# Nanobody variants against a Rhodobacterales aldolase

The target is 2,4-dihydroxyhept-2-ene-1,7-dioic acid aldolase from Rhodobacterales.

Target sequence: MPKTIGRVETANSSKYLQQLCKHFAHKITVEHDTHSGRAEFSLGTATLKADDDVLTVEFDLNSAEDTAMAHRVIDSHLEKFAFREQITGLDWSTPAAG

Starting nanobody (VHH), numbered sequentially along the chain: EVQLVESGGGLVKPGGSLRLSCAASGRDFSFYVMAWFRQAPGKEREFVSAITTRGSTYYADSVKGRFTISRDNAKNSLYLQMNSLRAEDTAVYYCAADLPIGDRPWGGDPDYWGQGTLVTVSS

A model of the two together, with the target as the first chain:
């Protein structure tokens, strides 16, 4: 199962998690609280976590071909919410086939 | 960000044809589901047609068989060929784009919209 994991250090981790989840809930099934979220995208399931100063998003993708799209979906929305901090996206990694 | 600019609107007689274009600027045009919506005076904006990242097409019942949506990813362009136009097709036509987040790319509100182009079908 292809995975990709992104993270960014920010004191606003919970704020951004909630903004992302509230936005996506207009279009897809999302469950969230102030520190965690799960969103069921057509390309896979995203799990979001907000620690005190880190926002983490893990995607379980249906296909590895969708990795760039998954990054774009999250990063484009985060950039809008986090423009005052000049955050343009997460630091993504794609673990070896796991 | 993507910016969308429509063109090709104008005055046309019933039964006539018109081709709308939408030029997209920004990156990753091929990542977007593209759509046309329209809004007649005094009415809510309504879905007209959509084309997915892989080229599958969808049409509102009112335009099936008369309108054809297409895209050219090399030119960052979206098109709507409108044939057999009727007075009820008179509207401002909007180009729209969204990332393919859900199962139905036009079922939610697209994130990006153009300014619109007016099509008037009148004798």
């Amino acid at each position: 199962m292809p995975k990709t994991i992104g993270r960014v250090e920010t004191a606003n981790s919970s704020k951004y998690l909630q903004q992302l989840c509230k936005h996506f809930a207009h279009k897809i099934t999302v469950e969230h609280d102030t520190h965690s979220g799960r969103a069921e995208f057509s390309l896979g399931t995203a799990t979001l976590k907000a620690d005190d100063d880190v926002l983490t998003v893990e995607f379980d993708l249906n296909s590895a071909e969708d990795t760039a799209m998954a990054h774009r979906v999250i990063d484009s929305h985060l950039e809008k919410f986090a423009f005052r901090e000049q955050i343009t996206g997460l630091d993504w990694s794609t673990p070896a086939a796991g | 960000e993507v910016q969308l600019v429509e063109s090709g609107g104008g005055l046309v007689k019933p039964g006539g044809s018109l081709r709308l274009s939408c030029a997209a600027s920004g990156r990753d045009f091929s990542f977007y589901v593209m759509a046309w919506f329209r809004q007649a005076p005094g009415k809510e904006r309504e879905f007209v047609s959509a084309i997915t990242t892989r080229g599958s097409t969808y049409y509102a019942d009112s335009v099936k068989g008369r309108f054809t949506i297409s895209r050219d990813n090399a030119k960052n362009s979206l098109y709507l060929q409108m044939n057999s136009l009727r007075a009820e097709d008179t509207a401002v036509y909007y180009c729209a784009a969204d990332l393919p987040i859900g199962d139905r790319p036009w079922g939610g509100d697209p994130d990006y919209w153009g300014q619109g182009t007016l099509v008037t079908v009148s004798s």

Every structure and binding outcome described here is a computational prediction rather than a measurement.

1. G102H adds a side chain in the binder's CDR3, where Gly102 only grazes the target's Lys27, Ile28 and Ser42. Predicted binding is essentially unchanged, and the starting design remains the running best. His102 rests against Lys27, while the binder's neighboring Ile101 loses a backbone hydrogen bond to Ser42, so the gain and loss may cancel.

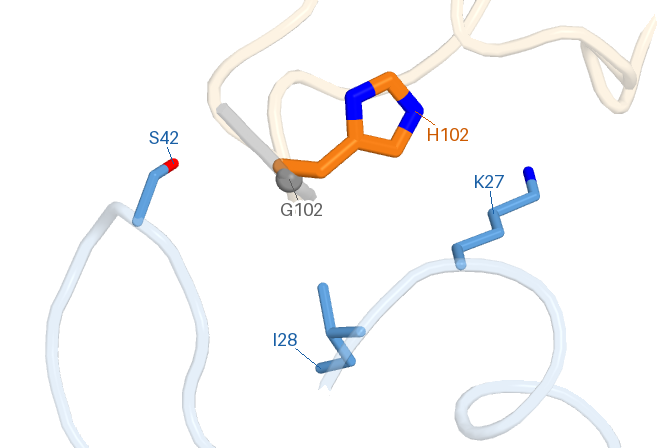
G102H, with the old residue in gray, the new one in orange and the target's Lys27, Ile28 and Ser42 in blue. The close-ups each come from a single predicted structure, whose polar contacts are dashed; the description keeps to bonds found in a majority of the models.

2. I101L reshapes a CDR3 side chain that sits among the target's Phe24, Lys27, Ile28, Phe41 and Val73, with its backbone hydrogen-bonded to Ser42. The mutation is computed to be about neutral and is not kept. Leucine preserves all these contacts except the one with Ile28, suggesting that this largely hydrophobic pocket accepts either branching pattern.

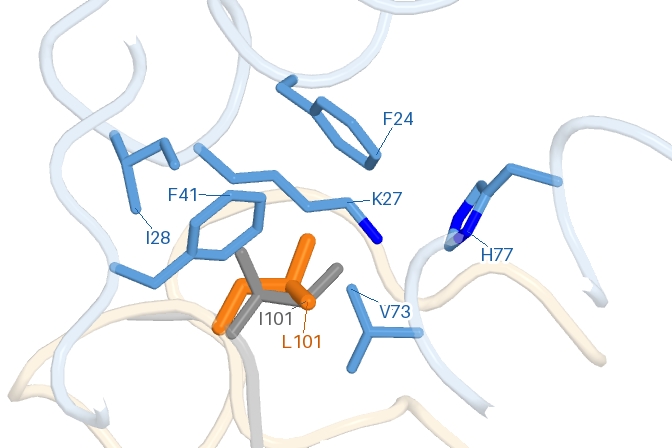
I101L among the target's Phe24, Lys27, Ile28, Phe41 and Val73.

3. L99R puts a positive charge in CDR3, where Leu99 lies against Arg72 and Val73 of a target helix. The variant is a poorer predicted binder, so leucine stays. No reliable bound structure emerges, but arginine would plausibly be repelled by Arg72 and make a poor partner for nonpolar Val73.

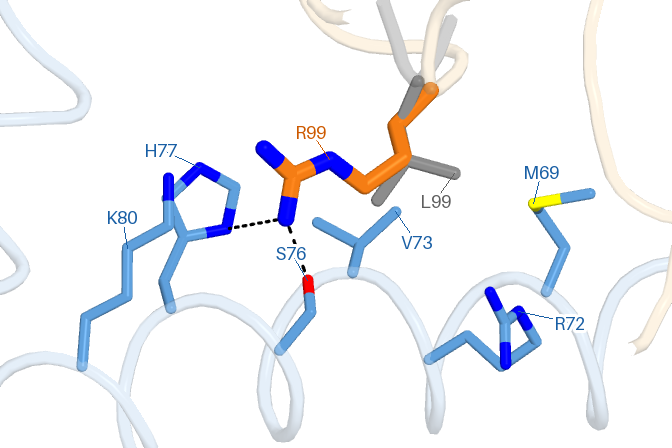
L99R beside the target's Met69, Arg72, Val73 and His77.

4. I101K places a charged amine at the binder position that contacts the target's Phe24, Lys27, Ile28, Phe41 and Val73. It is expected to reduce affinity and is dropped. The modelled complex is too uncertain to show contacts. The likely cost is stripping water from a charge in a hydrophobic pocket, close to the positive Lys27.

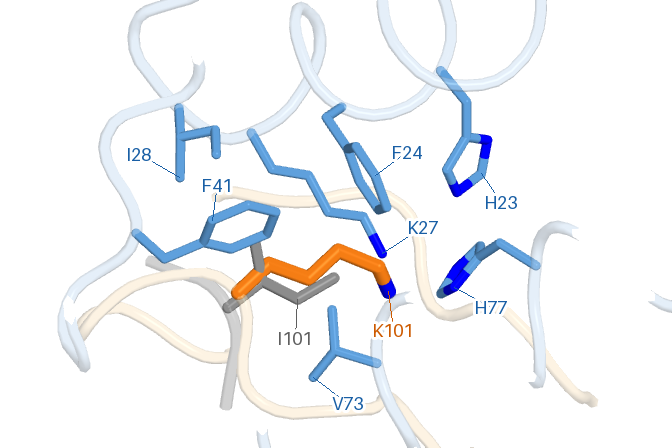
I101K with the target's Phe24, Lys27, Ile28, Phe41 and Val73.

5. F31D replaces a CDR1 ring that rests on the target's Ala68, Met69 and Arg72. The mutation is predicted to improve binding, and this variant becomes the running best. Asp31 gives up Ala68, still touches Met69 and forms a salt bridge with Arg72, while the binder's Asp111 gains a hydrogen bond to the target's His23. In this background, the new polar contacts seem to outweigh the lost ring.

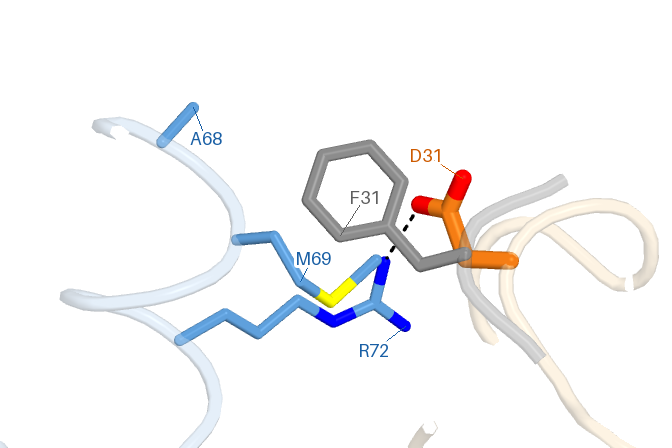
F31D next to the target's Ala68, Met69 and Arg72.

6. D98T removes a CDR3 carboxylate that forms a salt bridge with the target's Lys27. It is computed to be strongly unfavorable, and Asp98 is retained. The nanobody can no longer be placed with confidence. Threonine can hydrogen-bond but has no charge, which suggests that the ion pair is an important anchor.

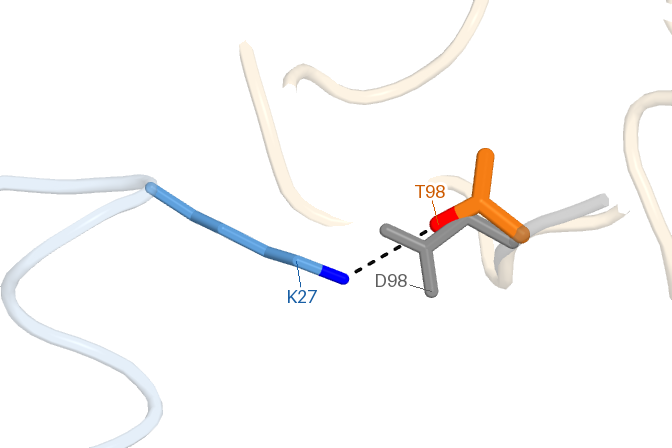
D98T and the target's Lys27.

7. L99F/D103P changes two CDR3 residues: Leu99, which contacts the target's Arg72 and Val73, and Asp103, which just brushes its Ser42. The variant is a better predicted binder, and both mutations join Asp31 in the running best. Phe99 keeps leucine's partners and also reaches the target's Met69 and His77. Pro103 only skims Lys27 and Ile28, and the binder's Ile101 loses its contact with Ile28. The larger ring may cover the helix better, and proline may stiffen the loop, but their contributions cannot be separated.

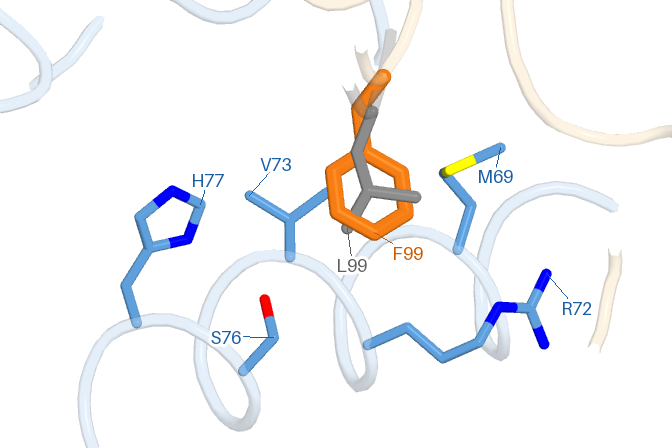
L99F against the target's Met69, Arg72, Val73, Ser76 and His77.

8. D31W/D98F exchanges two binder aspartates for aromatics. Asp31 touches the target's Met69 and pairs with Arg72, while Asp98 pairs with Lys27. The combination is predicted to impair binding severely and is discarded. There is no dependable model of the complex. Losing the charge at 98 could be enough, judging from D98T, but the bulky tryptophan may contribute too.

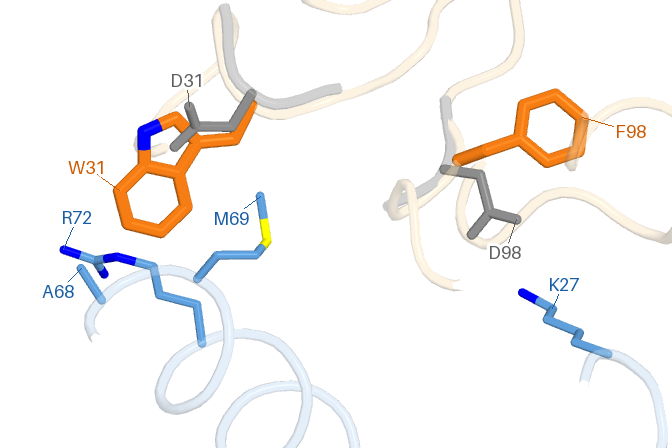
D31W/D98F with the target's Lys27, Ala68, Met69 and Arg72.

9. F99D substitutes a small acid for the binder ring that spans the target's Met69, Arg72, Val73 and His77. This is a much poorer predicted binder, and Phe99 stays. Its position on the target is uncertain. With both arginine and aspartate disfavored at 99, this patch appears to need nonpolar coverage, even though Arg72 offers an acid a possible partner.

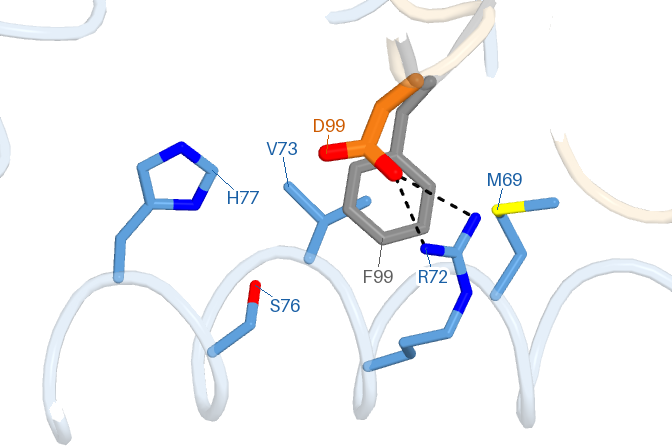
F99D beside the target's Met69, Arg72, Val73 and His77.

10. D31F/F99D swaps the binder's acid and ring between two sites: Asp31, on the target's Met69 and Arg72, and Phe99, on those residues plus Val73 and His77. The swap is expected to reduce affinity sharply and is not adopted. Phe31 lies against Met69 and Arg72, and the binder's Tyr112 gains a hydrogen bond to the target's Lys80, but Asp99 reaches only Val73. Since F99D alone is also very unfavorable, lost packing at 99 is the probable cause.

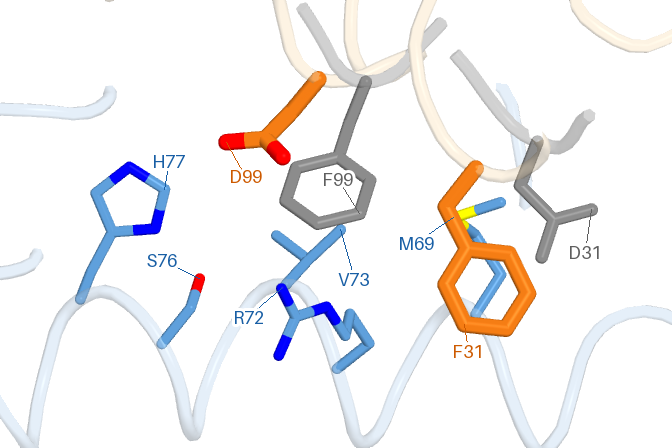
D31F/F99D along the target's Met69, Arg72, Val73 and His77.

11. D111S alters a CDR3 aspartate that forms a salt bridge with the target's Lys27, hydrogen-bonds to His23 and His77, and also leans on His77. The mutation is computed to be unfavorable, leaving the running best unchanged. Ser111 hydrogen-bonds to all three residues but loses the ion pair and the packing. Neutral hydrogen bonds apparently cannot fully replace a carboxylate here.

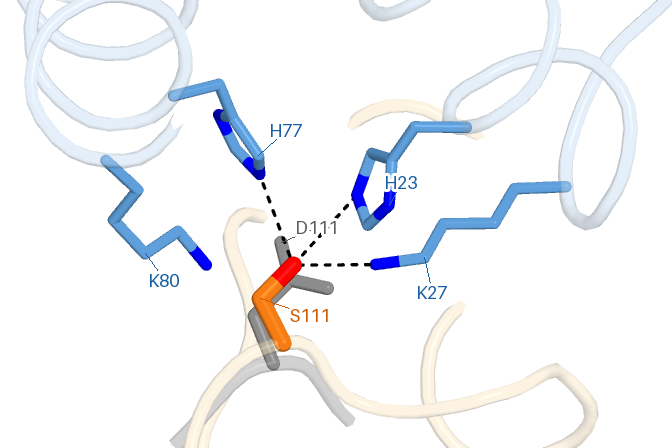
D111S among the target's His23, Lys27, His77 and Lys80.

12. P100E/D109E introduces two glutamates into CDR3. Pro100 contacts the target's Met69 and makes a backbone hydrogen bond to Ser42, while Asp109 makes one to Lys27. The pair is predicted to impair binding, and neither mutation is kept. Both backbone bonds survive, but Met69 loses its packing with binder positions 100 and 31. That loss, or a more flexible loop, may be responsible, although an effect of Glu109 cannot be excluded.

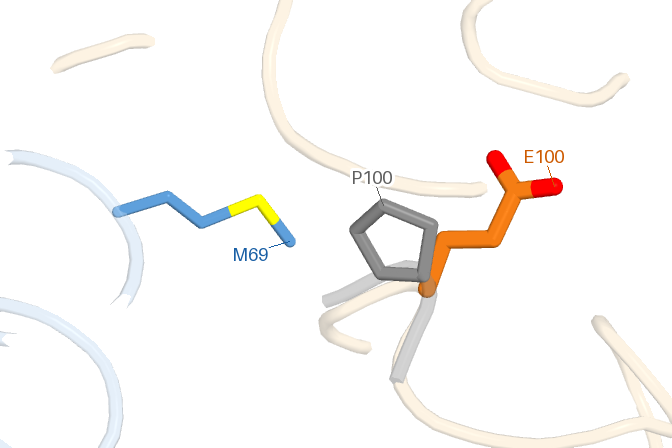
P100E near the target's Met69.

13. P100R puts a long, positive side chain in place of the binder proline that meets the target's Met69 and Ser42. A large drop in affinity is expected, so proline remains. The prediction settles on no convincing binding mode. Arginine probably sacrifices proline's compact shape and backbone restraint, and its charge may be unwelcome on an already basic surface.

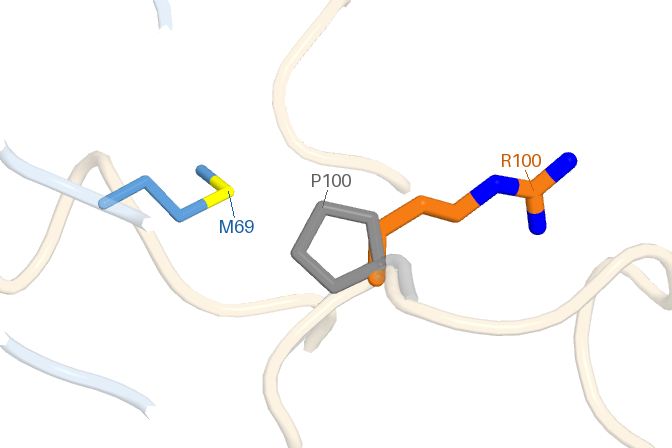
P100R and the target's Met69.

14. I101Y enlarges the binder residue lodged among the target's Phe24, Lys27, Phe41 and Val73. The variant is a poorer predicted binder and is set aside. Tyr101 retains that packing and the backbone bonds to Ser42, and even adds a hydrogen bond to the target's His77, so the contacts do not explain the result. Perhaps the pocket suits a moderate aliphatic group better than a larger, more polar ring.

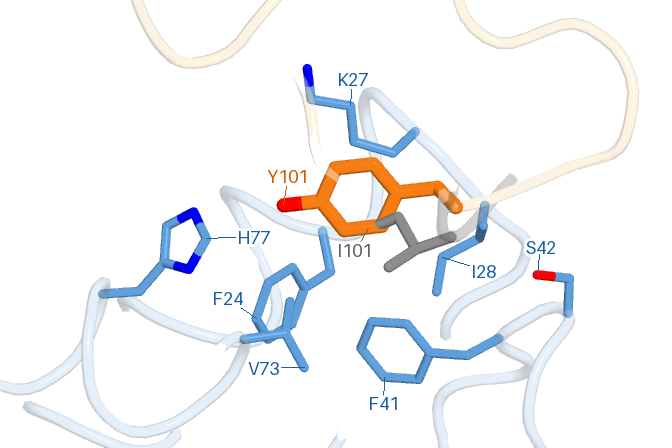
I101Y among the target's Phe24, Lys27, Phe41, Ser42, Val73 and His77.

15. D31F restores the original CDR1 residue, removing the aspartate that touches the target's Met69 and pairs with Arg72. It is expected to enhance affinity greatly, and the variant, still carrying Phe99 and Pro103, becomes the running best. Phe31 again covers Ala68, Met69 and Arg72, while the binder's Asp28 stops packing against Arg72 but keeps its salt bridge. The preference seen in variant 5 has reversed, and the only difference in background is L99F/D103P. Phe31 and Phe99 may form a joint hydrophobic surface over the helix, though the contacts alone do not establish why the preference flips.

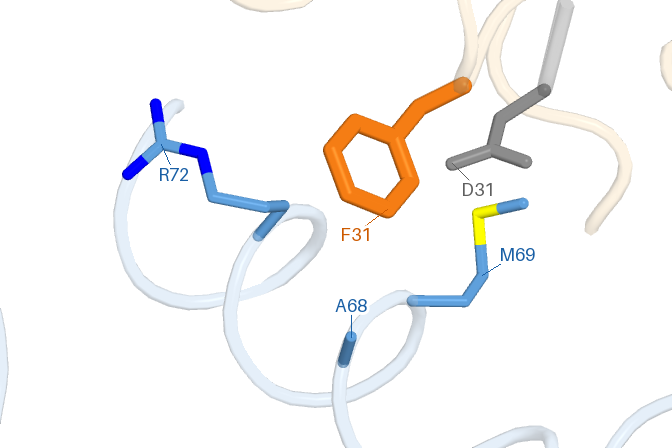
D31F against the target's Ala68, Met69 and Arg72.

16. R27F replaces the binder's Arg27, a CDR1 residue whose positive charge lies close to the target's Arg72. The mutation is computed to be highly unfavorable and is not carried forward. No trustworthy complex is obtained, and the earlier contacts offer no explanation, since relieving a repulsion ought to help. Arg27 may support the conformation of CDR1, or phenylalanine may disturb it.

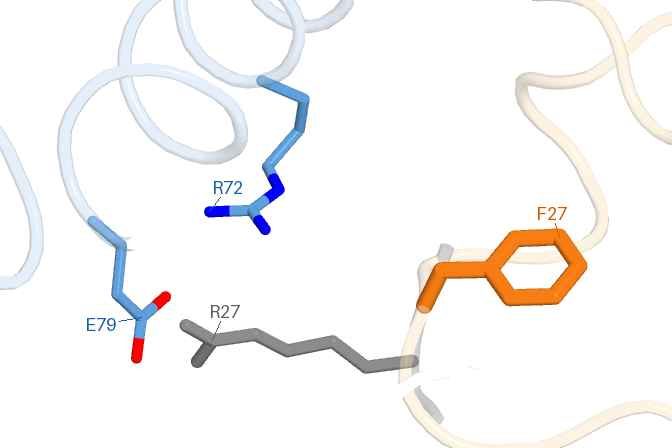
R27F, laid onto the earlier design's pose, with the target's Arg72 and Glu79.

17. D109N/D111I removes two CDR3 charges. Asp109 makes a backbone hydrogen bond to the target's Lys27, and Asp111 pairs with that lysine and hydrogen-bonds to His23 and His77. The variant is a far poorer predicted binder, so both aspartates stay. Asn109 has no persistent target contact, and Ile111 merely rests against Lys27. Dismantling this polar network is the likely cause, though neither mutation is tested alone.

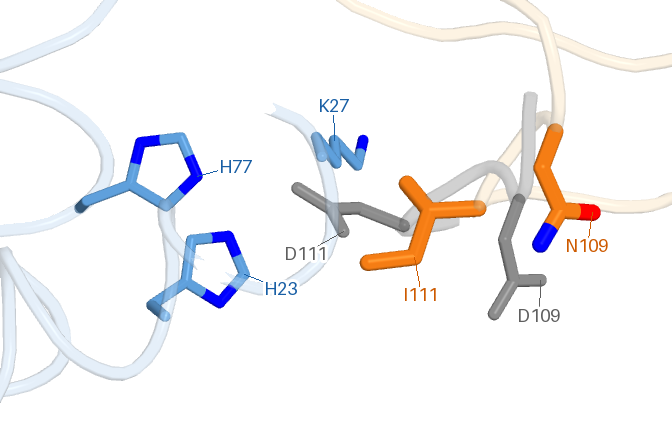
D109N/D111I with the target's His23, Lys27 and His77.

18. P100F puts an aromatic side chain where the binder's proline touches the target's Met69 and hydrogen-bonds through its backbone to Ser42. It is predicted to impair binding markedly, and the running best stands. Phe100 keeps the backbone bond but loses Met69, while the binder's Arg27 now presses against the target's Arg72. Acidic, basic and aromatic replacements have all appeared in poorer variants, suggesting that proline's particular shape matters.

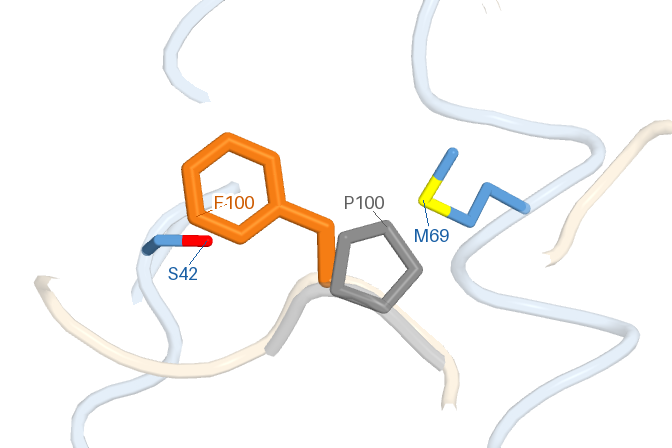
P100F beside the target's Ser42 and Met69.

The best design overall is variant 15: EVQLVESGGGLVKPGGSLRLSCAASGRDFSFYVMAWFRQAPGKEREFVSAITTRGSTYYADSVKGRFTISRDNAKNSLYLQMNSLRAEDTAVYYCAADFPIGPRPWGGDPDYWGQGTLVTVSS

It differs from the start only by L99F/D103P, because position 31 has returned to phenylalanine. It is a far better predicted binder than the starting nanobody, and its interface is modelled with confidence. In this complex, Phe99 lies against the target's Arg72, Val73, Ser76 and His77, and the binder's framework residue Glu1 forms a salt bridge with the target's Lys80.

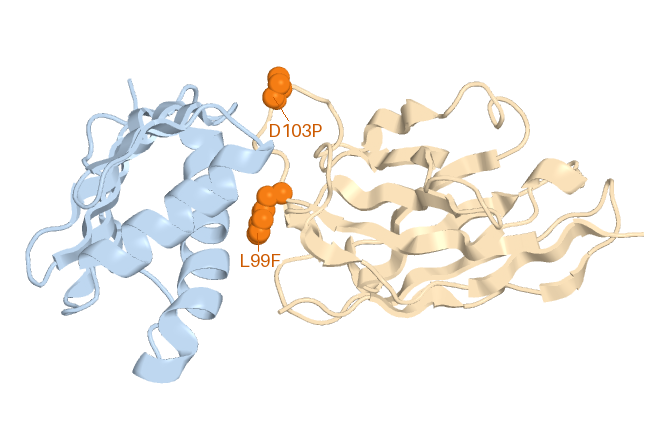
The final complex, with the target in pale blue, the binder in pale orange and the side chains that differ from the start as orange spheres.

For this target, the predictions favor a hydrophobic stretch of CDR3 flanked by acids. Binder position 99 does best with phenylalanine against the helix bearing Arg72 and Val73, a gain seen together with Pro103. Position 100 favors proline beside the target's Met69. Position 101 favors isoleucine or leucine in the pocket lined by the target's Phe24, Phe41 and Val73, with the backbone at 100 and 101 bonded to Ser42. In CDR1, phenylalanine is preferred over aspartate at 31 once L99F/D103P is present, so an early gain is worth retesting after other positions change.

Around this core, the models favor the binder's Asp98 and Asp111 paired with the target's Lys27, supported by the backbone of Asp109, while Asp28 pairs with the target's Arg72. They argue against charges at 99 through 101, aromatic rings at 100 or 101, loss of the acids around Lys27, and exchanging the binder's Arg27 for phenylalanine.